User: The target is the Endospore appendages core domain-containing protein.

Target sequence: MACNCSVTALTCCPDESNNFVQDKVCNPWSSSEASTFTVYGNNINQNIVGTGYLTYDVGPGVSPANAITVNVLDSGGGIIQTFTVTEGMSVAFTFRRFDVIQIVTPATPVGTYQGEFCITTRYVMS

Starting binder sequence: DLEVKFRGDGAFIFLYRDGKRIFFEEEFKGYLTDMTFKLNKKVKGPKKGDVLFIAPFFDDEFENSVTAAIEIVLN

A model of the two together, with the target as the first chain:
């Protein structure tokens, strides 16, 4: 598919962007248990750059006791970035050289934590 | 008429009604610039209780970034 880039998945145009691949992943996230779970895992074995957003739409109990934590990990499991998101909050981000993005829901209050995660990743392909 | 001014290398913009997203726009500018979102030009029929989020992002070549969305509840 030369020079035709789709909105949902990009293929590199040979003469203008032949060293560039871009993928988009959007999914709701949900957890009903205190947990650490993966919303994004890098399967490409390339250094990637990801720009996206995370929303925390609904959680049990009251803010800020129901805040979630987001961890961005490198290939060795080291934390590159960590931050909290409170219910009703949305964040935009750009992360580099990461393998995993995780959400950590707290042990209390018990209930269902929900939101949306979207990321557009890009990497150089030779 | 609602205008929101913000700065970034792009942004994600959402409007929620009754917990459902009814508008979405993403813009990748590729350079840091000032931007303006004009709600009434982009969305027909905004209503009391709609929630507008504007989440600018920053694409610095060497640093990660996280930016909380600007949240506006319409009245």
């Amino acid at each position: 598919m030369a020079c035709n880039c789709s909105v949902t998945a990009l293929t590199c145009c040979p003469d203008e962007s032949n060293n560039f691949v871009q993928d988009k992943v959007c999914n709701p996230w949900s957890s009903s248990e205190a947990s650490t779970f993966t919303v994004y895992g890098n399967n490409i074995n390339q250094n990637i750059v990801g720009t996206g957003y995370l929303t925390y739409d609904v959680g049990p109990g009251v803010s800020p006791a129901n805040a979630i934590t987001v961890n961005v990990l490198d290939s060795g499991g080291g934390i590159i970035q960590t931050f909290t998101v409170t219910e009703g909050m949305s964040v935009a981000f750009t992360f580099r050289r990461f393998d995993v993005i995780q959400i950590v829901t707290p042990a209390t209050p018990v209930g269902t934590y929900q939101g949306e995660f979207c990321i557009t990743t890009r990497y150089v392909m030779s | 008429d609602l205008e929101v001014k913000f700065r970034g290398d792009g942004a994600f913009i959402f409007l929620y009604r009754d917990g459902k997203r009814i508008f979405f726009e993403e813009e990748f500018k590729g350079y840091l610039t000032d931007m303006t979102f004009k709600l009434n030009k982009k969305v027909k029929g905004p209503k009391k209780g709609d929630v507008l989020f504007i989440a600018p992002f920053f694409d610095d070549e060497f640093e990660n970034s996280v930016t909380a969305a600007i949240e506006i509840v319409l009245n």

Model: All structures and outcomes here are computed predictions, with no laboratory measurement behind them.

User: What does the first step, F53N, do to the binder?

Model: F53, on binder strand 4, only grazes target G88 and S90. The mutation brings a large predicted gain, and this variant becomes the incumbent, the design to beat. N53 hydrogen-bonds to target S90, and binder F14 now rests against that serine too. The smaller side chain probably lets this part of the sheet sit closer.

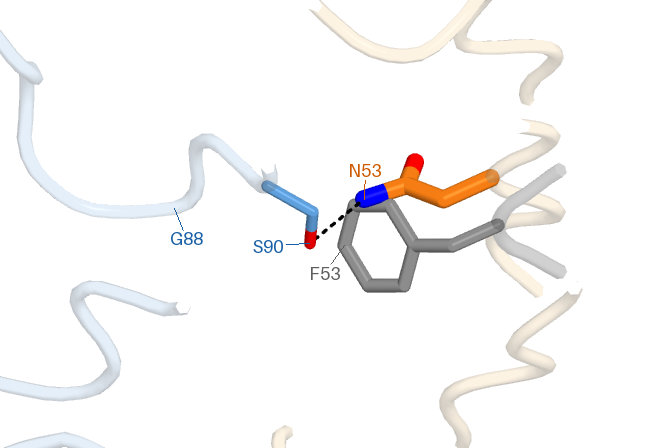
F53N beside target G88 and S90, with the old side chain gray, the new one orange and target residues blue. These views use one predicted model apiece and draw its polar contacts as dashes; the text counts only contacts that most of the models share.

User: What about G19K+A68P?

Model: Binder G19, in a loop, has no stable contact, while A68, on strand 5, brushes target M89, S90 and V91. The modelled interaction gets stronger, and both mutations carry forward. P68 packs against target M89, whereas K19 finds no steady partner here. Proline may add nonpolar contact and stiffen the strand, though this step cannot separate the two mutations.

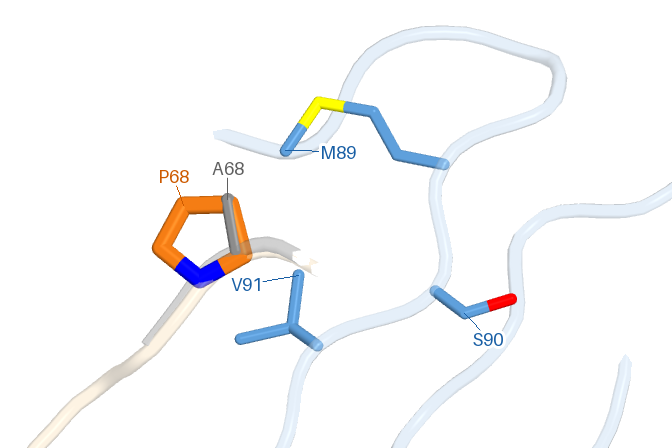
A68P with target M89, S90 and V91.

User: How does N64L+P68N fare?

Model: Binder N64 lies against target F95 and hydrogen-bonds to the R96 backbone; binder P68 rests on target M89. The pair is predicted to destabilize the complex greatly and is dropped. L64 touches target I80, F95 and R96, and N68 still meets M89. Losing the hydrogen bond, proline's rigidity or both may outweigh the added packing.

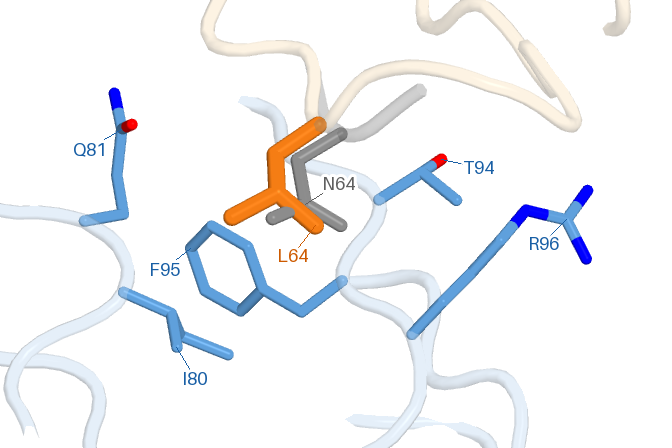
N64L among target I80, Q81, T94, F95 and R96.

User: And F28D+D59V?

Model: F28, on binder strand 2, contacts target T51, and loop residue D59 forms salt bridges with target R96 and R122. This variant is superior by the score and becomes the incumbent. V59 packs against target V7 and T8, while D28 only skims T8. Binder Y16, N53 and S65 gain hydrogen bonds to target D57, the G88 backbone and the T94 backbone, respectively, although binder F12 leaves target T51. Together, the new contacts seem to outweigh the lost salt bridges.

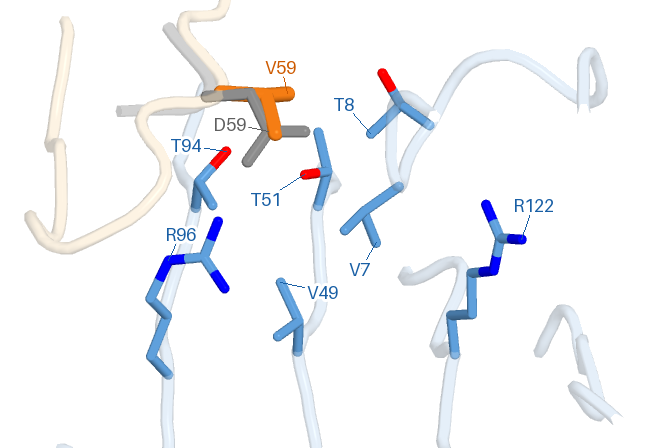
D59V with target V7, T8, R96 and R122 among its surroundings.

User: What happens with F14I+V59N?

Model: F14, on binder strand 1, spans target Y53, T55 and S90, and binder V59 covers target V7 and T8. The predicted loss is large, so the incumbent stays. I14 hardly reaches T55 and S90, while N59 hydrogen-bonds to target T51 and T94. Binder Y16 and R21 also gain hydrogen bonds, to target S90 and Y53. These polar contacts apparently cannot replace the lost packing.

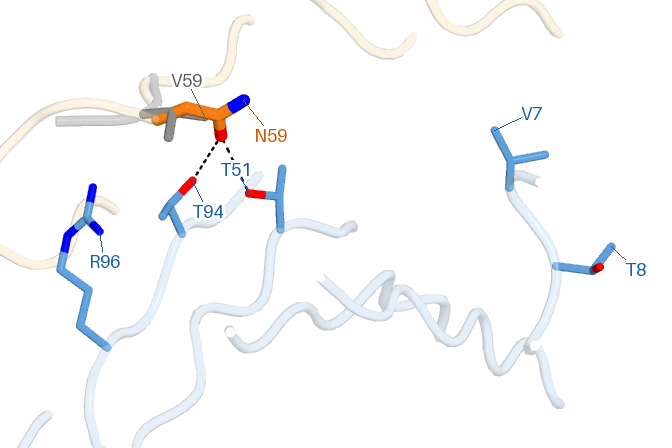
V59N near target V7, T8, T51, T94 and R96.

User: What does F14L+R21E do?

Model: It replaces the same ring over target Y53, along with the strand 2 arginine that pairs with target E116. By the model, the variant is far less likely to bind, and it is set aside. No reliable binding arrangement emerges, so its contacts cannot be read. Glutamate may repel E116, and leucine may cover less surface than the ring.

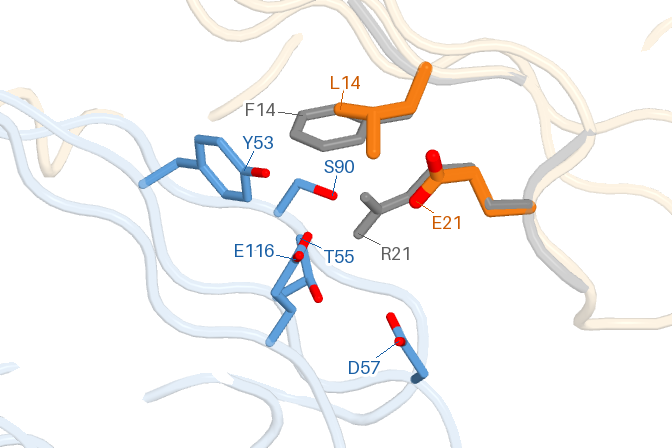
F14L+R21E laid onto the incumbent's pose, with target Y53, T55, D57, S90 and E116.

User: How about P56K+S65I?

Model: Binder P56 lightly touches target A92. Binder S65 pairs backbone to backbone with target T94 and also bonds to that backbone through its hydroxyl. The modelled interaction gets weaker, and neither mutation is kept. K56 remains at the fringe of A92, and I65 retains only the backbone pairing. The missing hydroxyl or the loss of proline's constraint could be responsible.

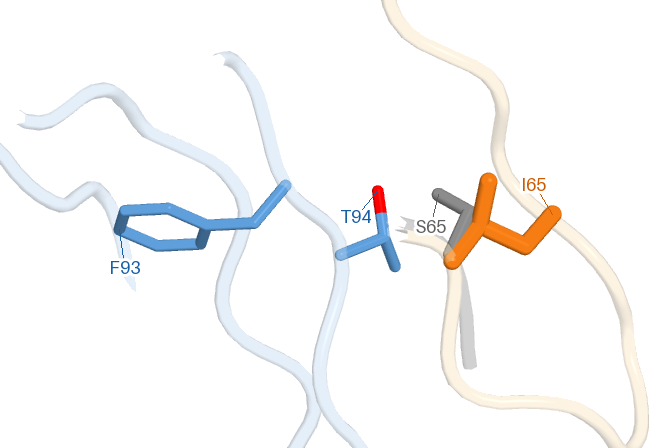
S65I beside target F93 and T94.

User: And S65Y alone?

Model: Binder S65 holds target T94 through both backbone and side chain. The prediction is essentially unchanged, so serine stays. Y65 keeps the backbone pairing and lays its ring against T94. Either that packing offsets the lost hydrogen bond, or the bond matters little.

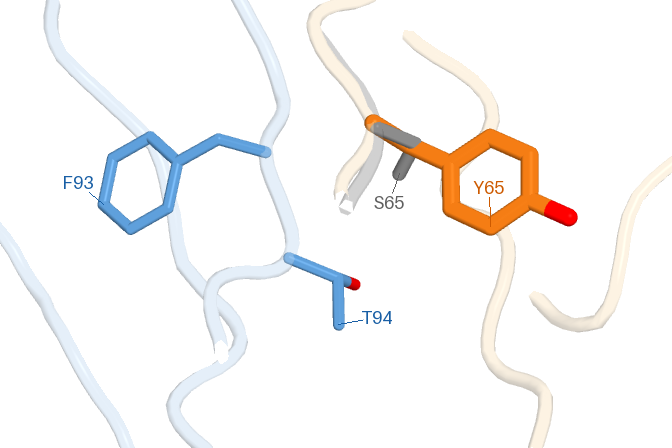
S65Y beside target F93 and T94.

User: What comes of F14H?

Model: Binder F14 covers target Y53, T55 and S90. Histidine is far inferior by the score and is not kept. Of those partners, H14 retains only Y53. Binder Y16 loses its bond to target D57, and binder N53 loses its bond to target G88 and its packing against S90. Binder F12, R21 and V66 gain contacts with target T51, Y53 and V91. A smaller, more polar ring seems unable to keep the surrounding patch seated.

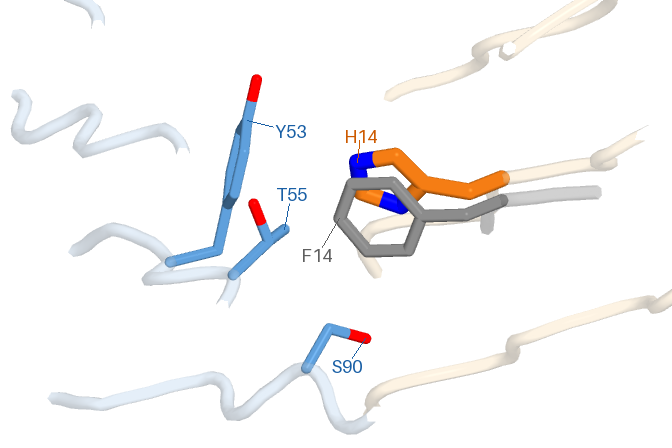
F14H with target Y53, T55 and S90.

User: What about F62E?

Model: F62, in a binder loop, only brushes target R96. There is no clear predicted gain or loss, and the incumbent stands. E62 is just as peripheral and forms no salt bridge, which suggests that placing an opposite charge nearby is not enough.

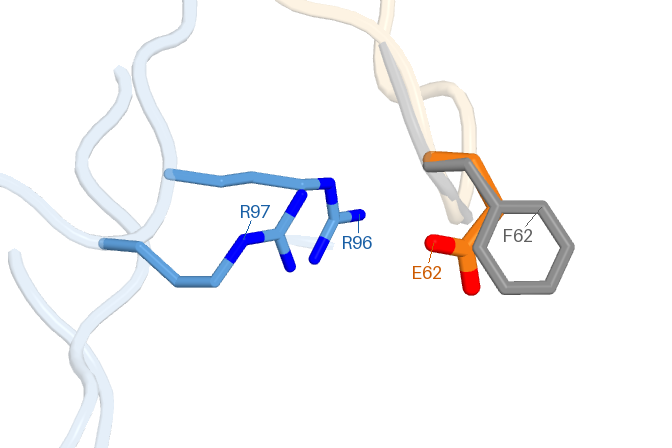
F62E near target R96 and R97.

User: How does A69L compare?

Model: Binder A69, just past strand 5, pairs its backbone with target S90 and nestles against it. Leucine is predicted to destabilize the complex severely, so alanine stays. The model cannot place this variant with confidence. A larger side chain probably lacks room where the backbones come so close.

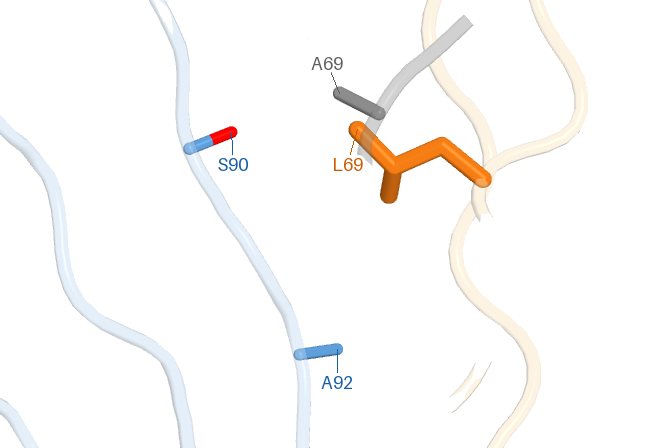
A69L with target S90 and A92.

User: And N53L+F57Q?

Model: Binder N53 hydrogen-bonds to target G88 and S90, while F57, farther along strand 4, leans on target T51. The result is a large predicted loss, and the pair is dropped. With no dependable pose, contacts cannot explain it. Either the lost hydrogen bonds or the lost aromatic packing might be the cause.

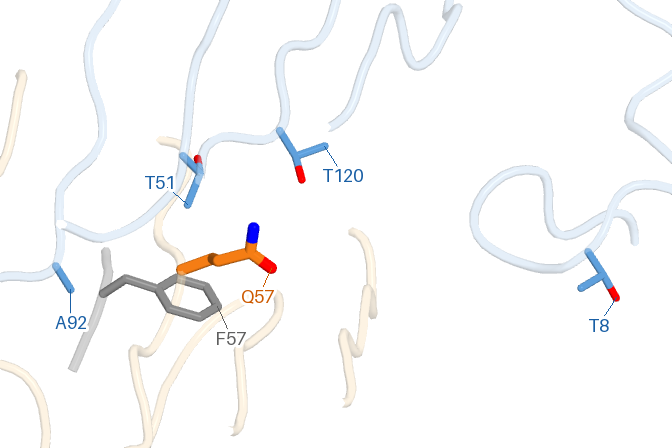
F57Q among target T8, T51, A92 and T120.

User: What does F62W do?

Model: Binder F62 makes only glancing contact with target R96. The modelled interaction holds about level, leaving the incumbent in place. W62 skims target R96 and R97. Since both glutamate and tryptophan are tolerated, this side chain probably contributes little.

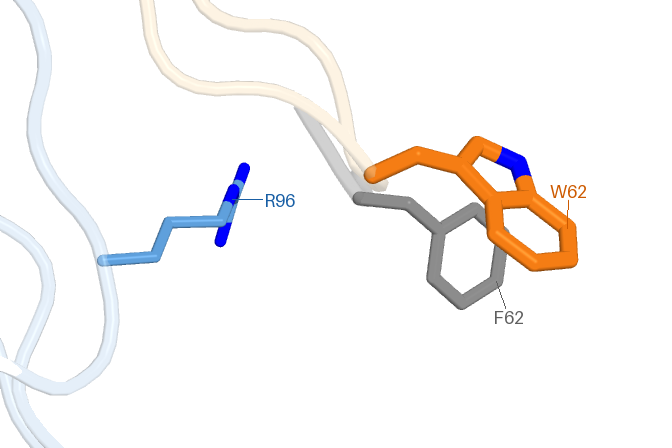
F62W near target R96.

User: How about N53T?

Model: Binder N53 bonds to the target's G88 backbone and to S90, against which it also packs. Threonine makes binding less likely, by the model, and is not adopted. T53 scarcely reaches S90; binder F14 loses target T55 and S90, and binder Y16 loses target D57. A shorter side chain that branches near the backbone may fit poorly and unsettle its neighbours.

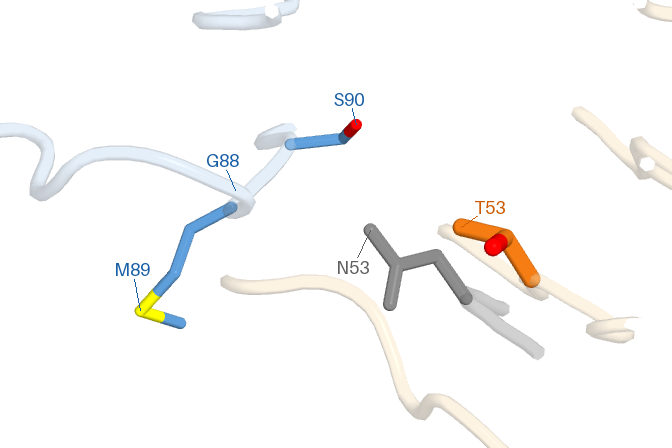
N53T with target G88, M89 and S90.

User: What happens with K19G+D28W?

Model: In the current incumbent, binder K19 forms a salt bridge with target E87, and binder D28 grazes target T8. The variant is about equal by the score and is not carried forward. G19 has no lasting contact, while W28 lies against target L10, T51 and T120. Binder F12 regains target T51, and binder Y16 loses target D57. The effects may cancel, or both may be small.

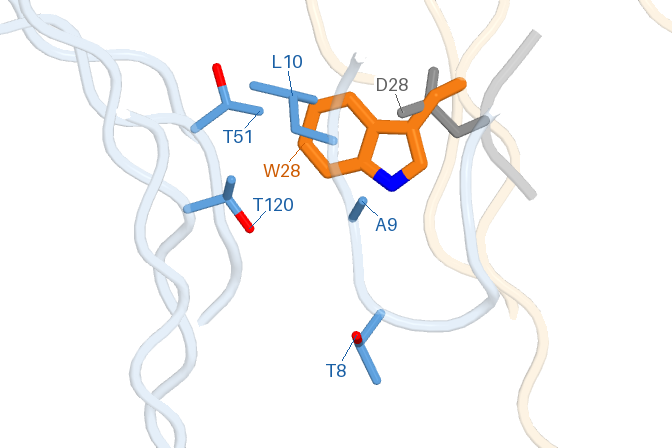
D28W among target T8, A9, L10, T51 and T120.

User: And N53L by itself?

Model: It removes the amide that bonds to target G88 and S90. Predicted binding is about the same, so asparagine stays. L53 touches both residues only lightly, and binder Y16 now packs against target D57. Shape therefore seems to matter more than hydrogen bonding: leucine resembles asparagine in size and branching, unlike phenylalanine or threonine. This also points to F57Q as the main liability in N53L+F57Q.

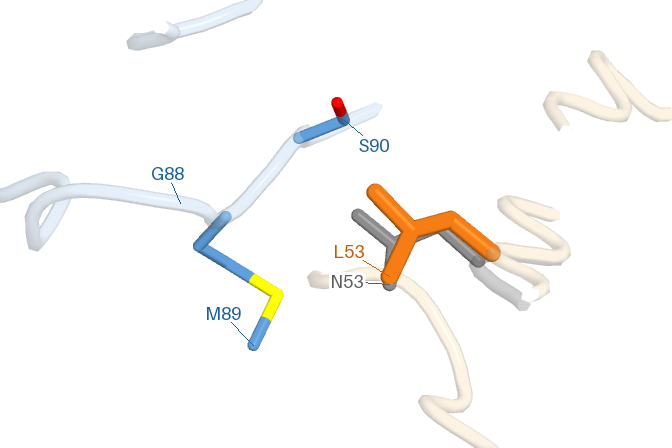
N53L with target G88, M89 and S90.

User: What about F57H+T67K?

Model: Binder F57 rests on target T51, and binder T67 pairs its backbone with target A92. The modelled interaction gets much weaker, and the incumbent remains. Both new residues keep those contacts, but binder Y16, N53 and S65 lose side-chain hydrogen bonds to target D57, G88 and T94. A more polar ring or a long charged side chain may shift the whole interface, though neither is isolated here.

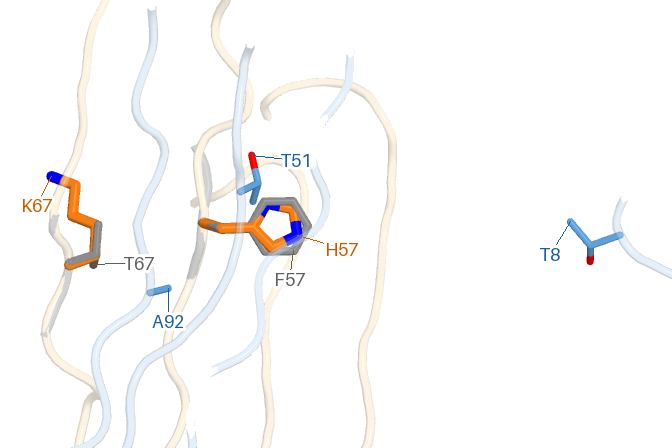
F57H+T67K with target T8, T51 and A92.

User: How does F24Y+D60K fare?

Model: F24, on binder strand 2, touches target Y53, and loop residue D60 bonds through its backbone to target R96. Predicted stability hardly moves, and neither mutation is kept. Y24 still meets Y53. K60 loses steady contact, but the backbones of binder V59 and E63 pick up R96, suggesting that the loop can hold this arginine in several ways.

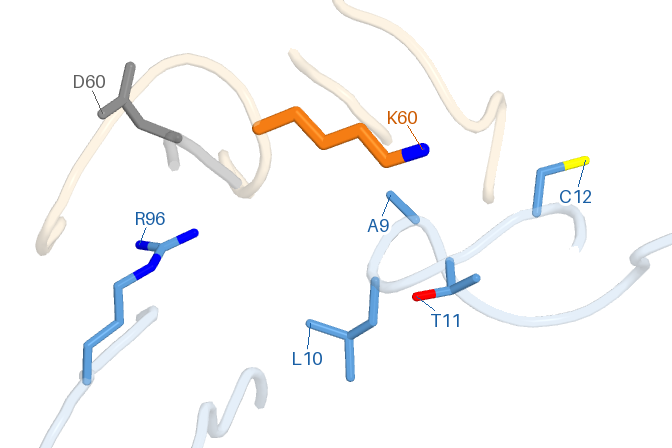
D60K near target A9, L10, T11, C12 and R96.

User: And D28W alone?

Model: Binder D28 sits at the edge of target T8. By the model, binding is about as likely as before, so aspartate stays. W28 again covers target L10, T51 and T120, while binder Y16 loses its bond to target D57, perhaps offsetting the packing. The similar outcome with and without K19G suggests that the lysine adds little.

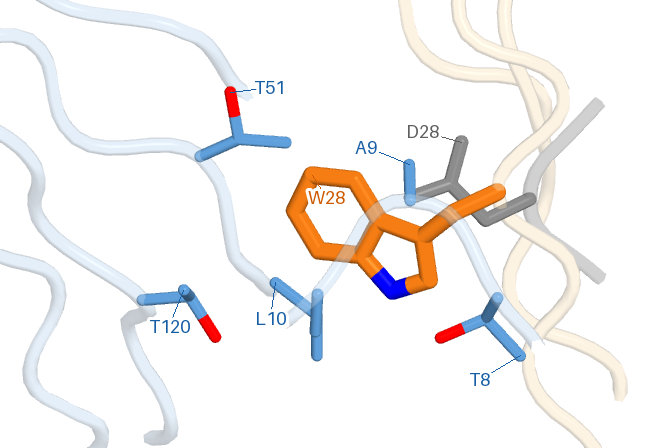
D28W with target T8, A9, L10, T51 and T120.

User: Which design comes out best overall?

Model: The incumbent carrying G19K+F28D+F53N+D59V+A68P, which shows a large predicted gain over the start and a confidently modelled interface.

Its sequence is: DLEVKFRGDGAFIFLYRDKKRIFFEEEDKGYLTDMTFKLNKKVKGPKKGDVLNIAPFFVDEFENSVTPAIEIVLN

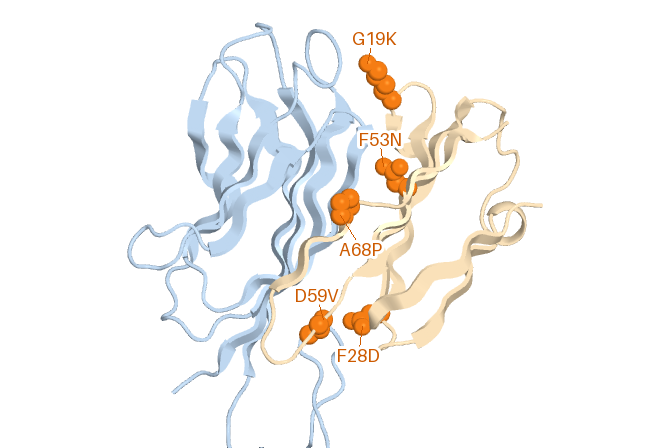
The whole final complex, with the target pale blue, the binder pale orange and side chains that differ from the start as orange spheres.

User: What does this target want from a binder?

Model: The predictions favor an edge strand whose backbone, at binder S65, T67 and A69, pairs with target T94, A92 and S90. Position 69 appears to need a small side chain. Along that strand, binder N64 bonds to the target's R96 backbone, while nonpolar V66 meets target Q81, F83 and F95, and P68 meets target M89.

They also favor phenylalanines across the target's sheet, especially binder F14 over target Y53, T55 and S90 and, less directly shown, binder F57 on target T51. Binder F12 and F24 add rings around target Y53. Binder position 53 suits a medium side chain such as asparagine or leucine. Valine at binder position 59 and the salt bridge from binder R21 to target E116 look worth keeping, although neither is varied alone.

The changes to avoid are smaller or more polar replacements for binder F14 and F57, phenylalanine or threonine at 53, bulk at 69, and probably negative charge at 21. Binder positions 19, 28 and 62 appear tolerant, and extra contacts there do not by themselves improve predicted binding.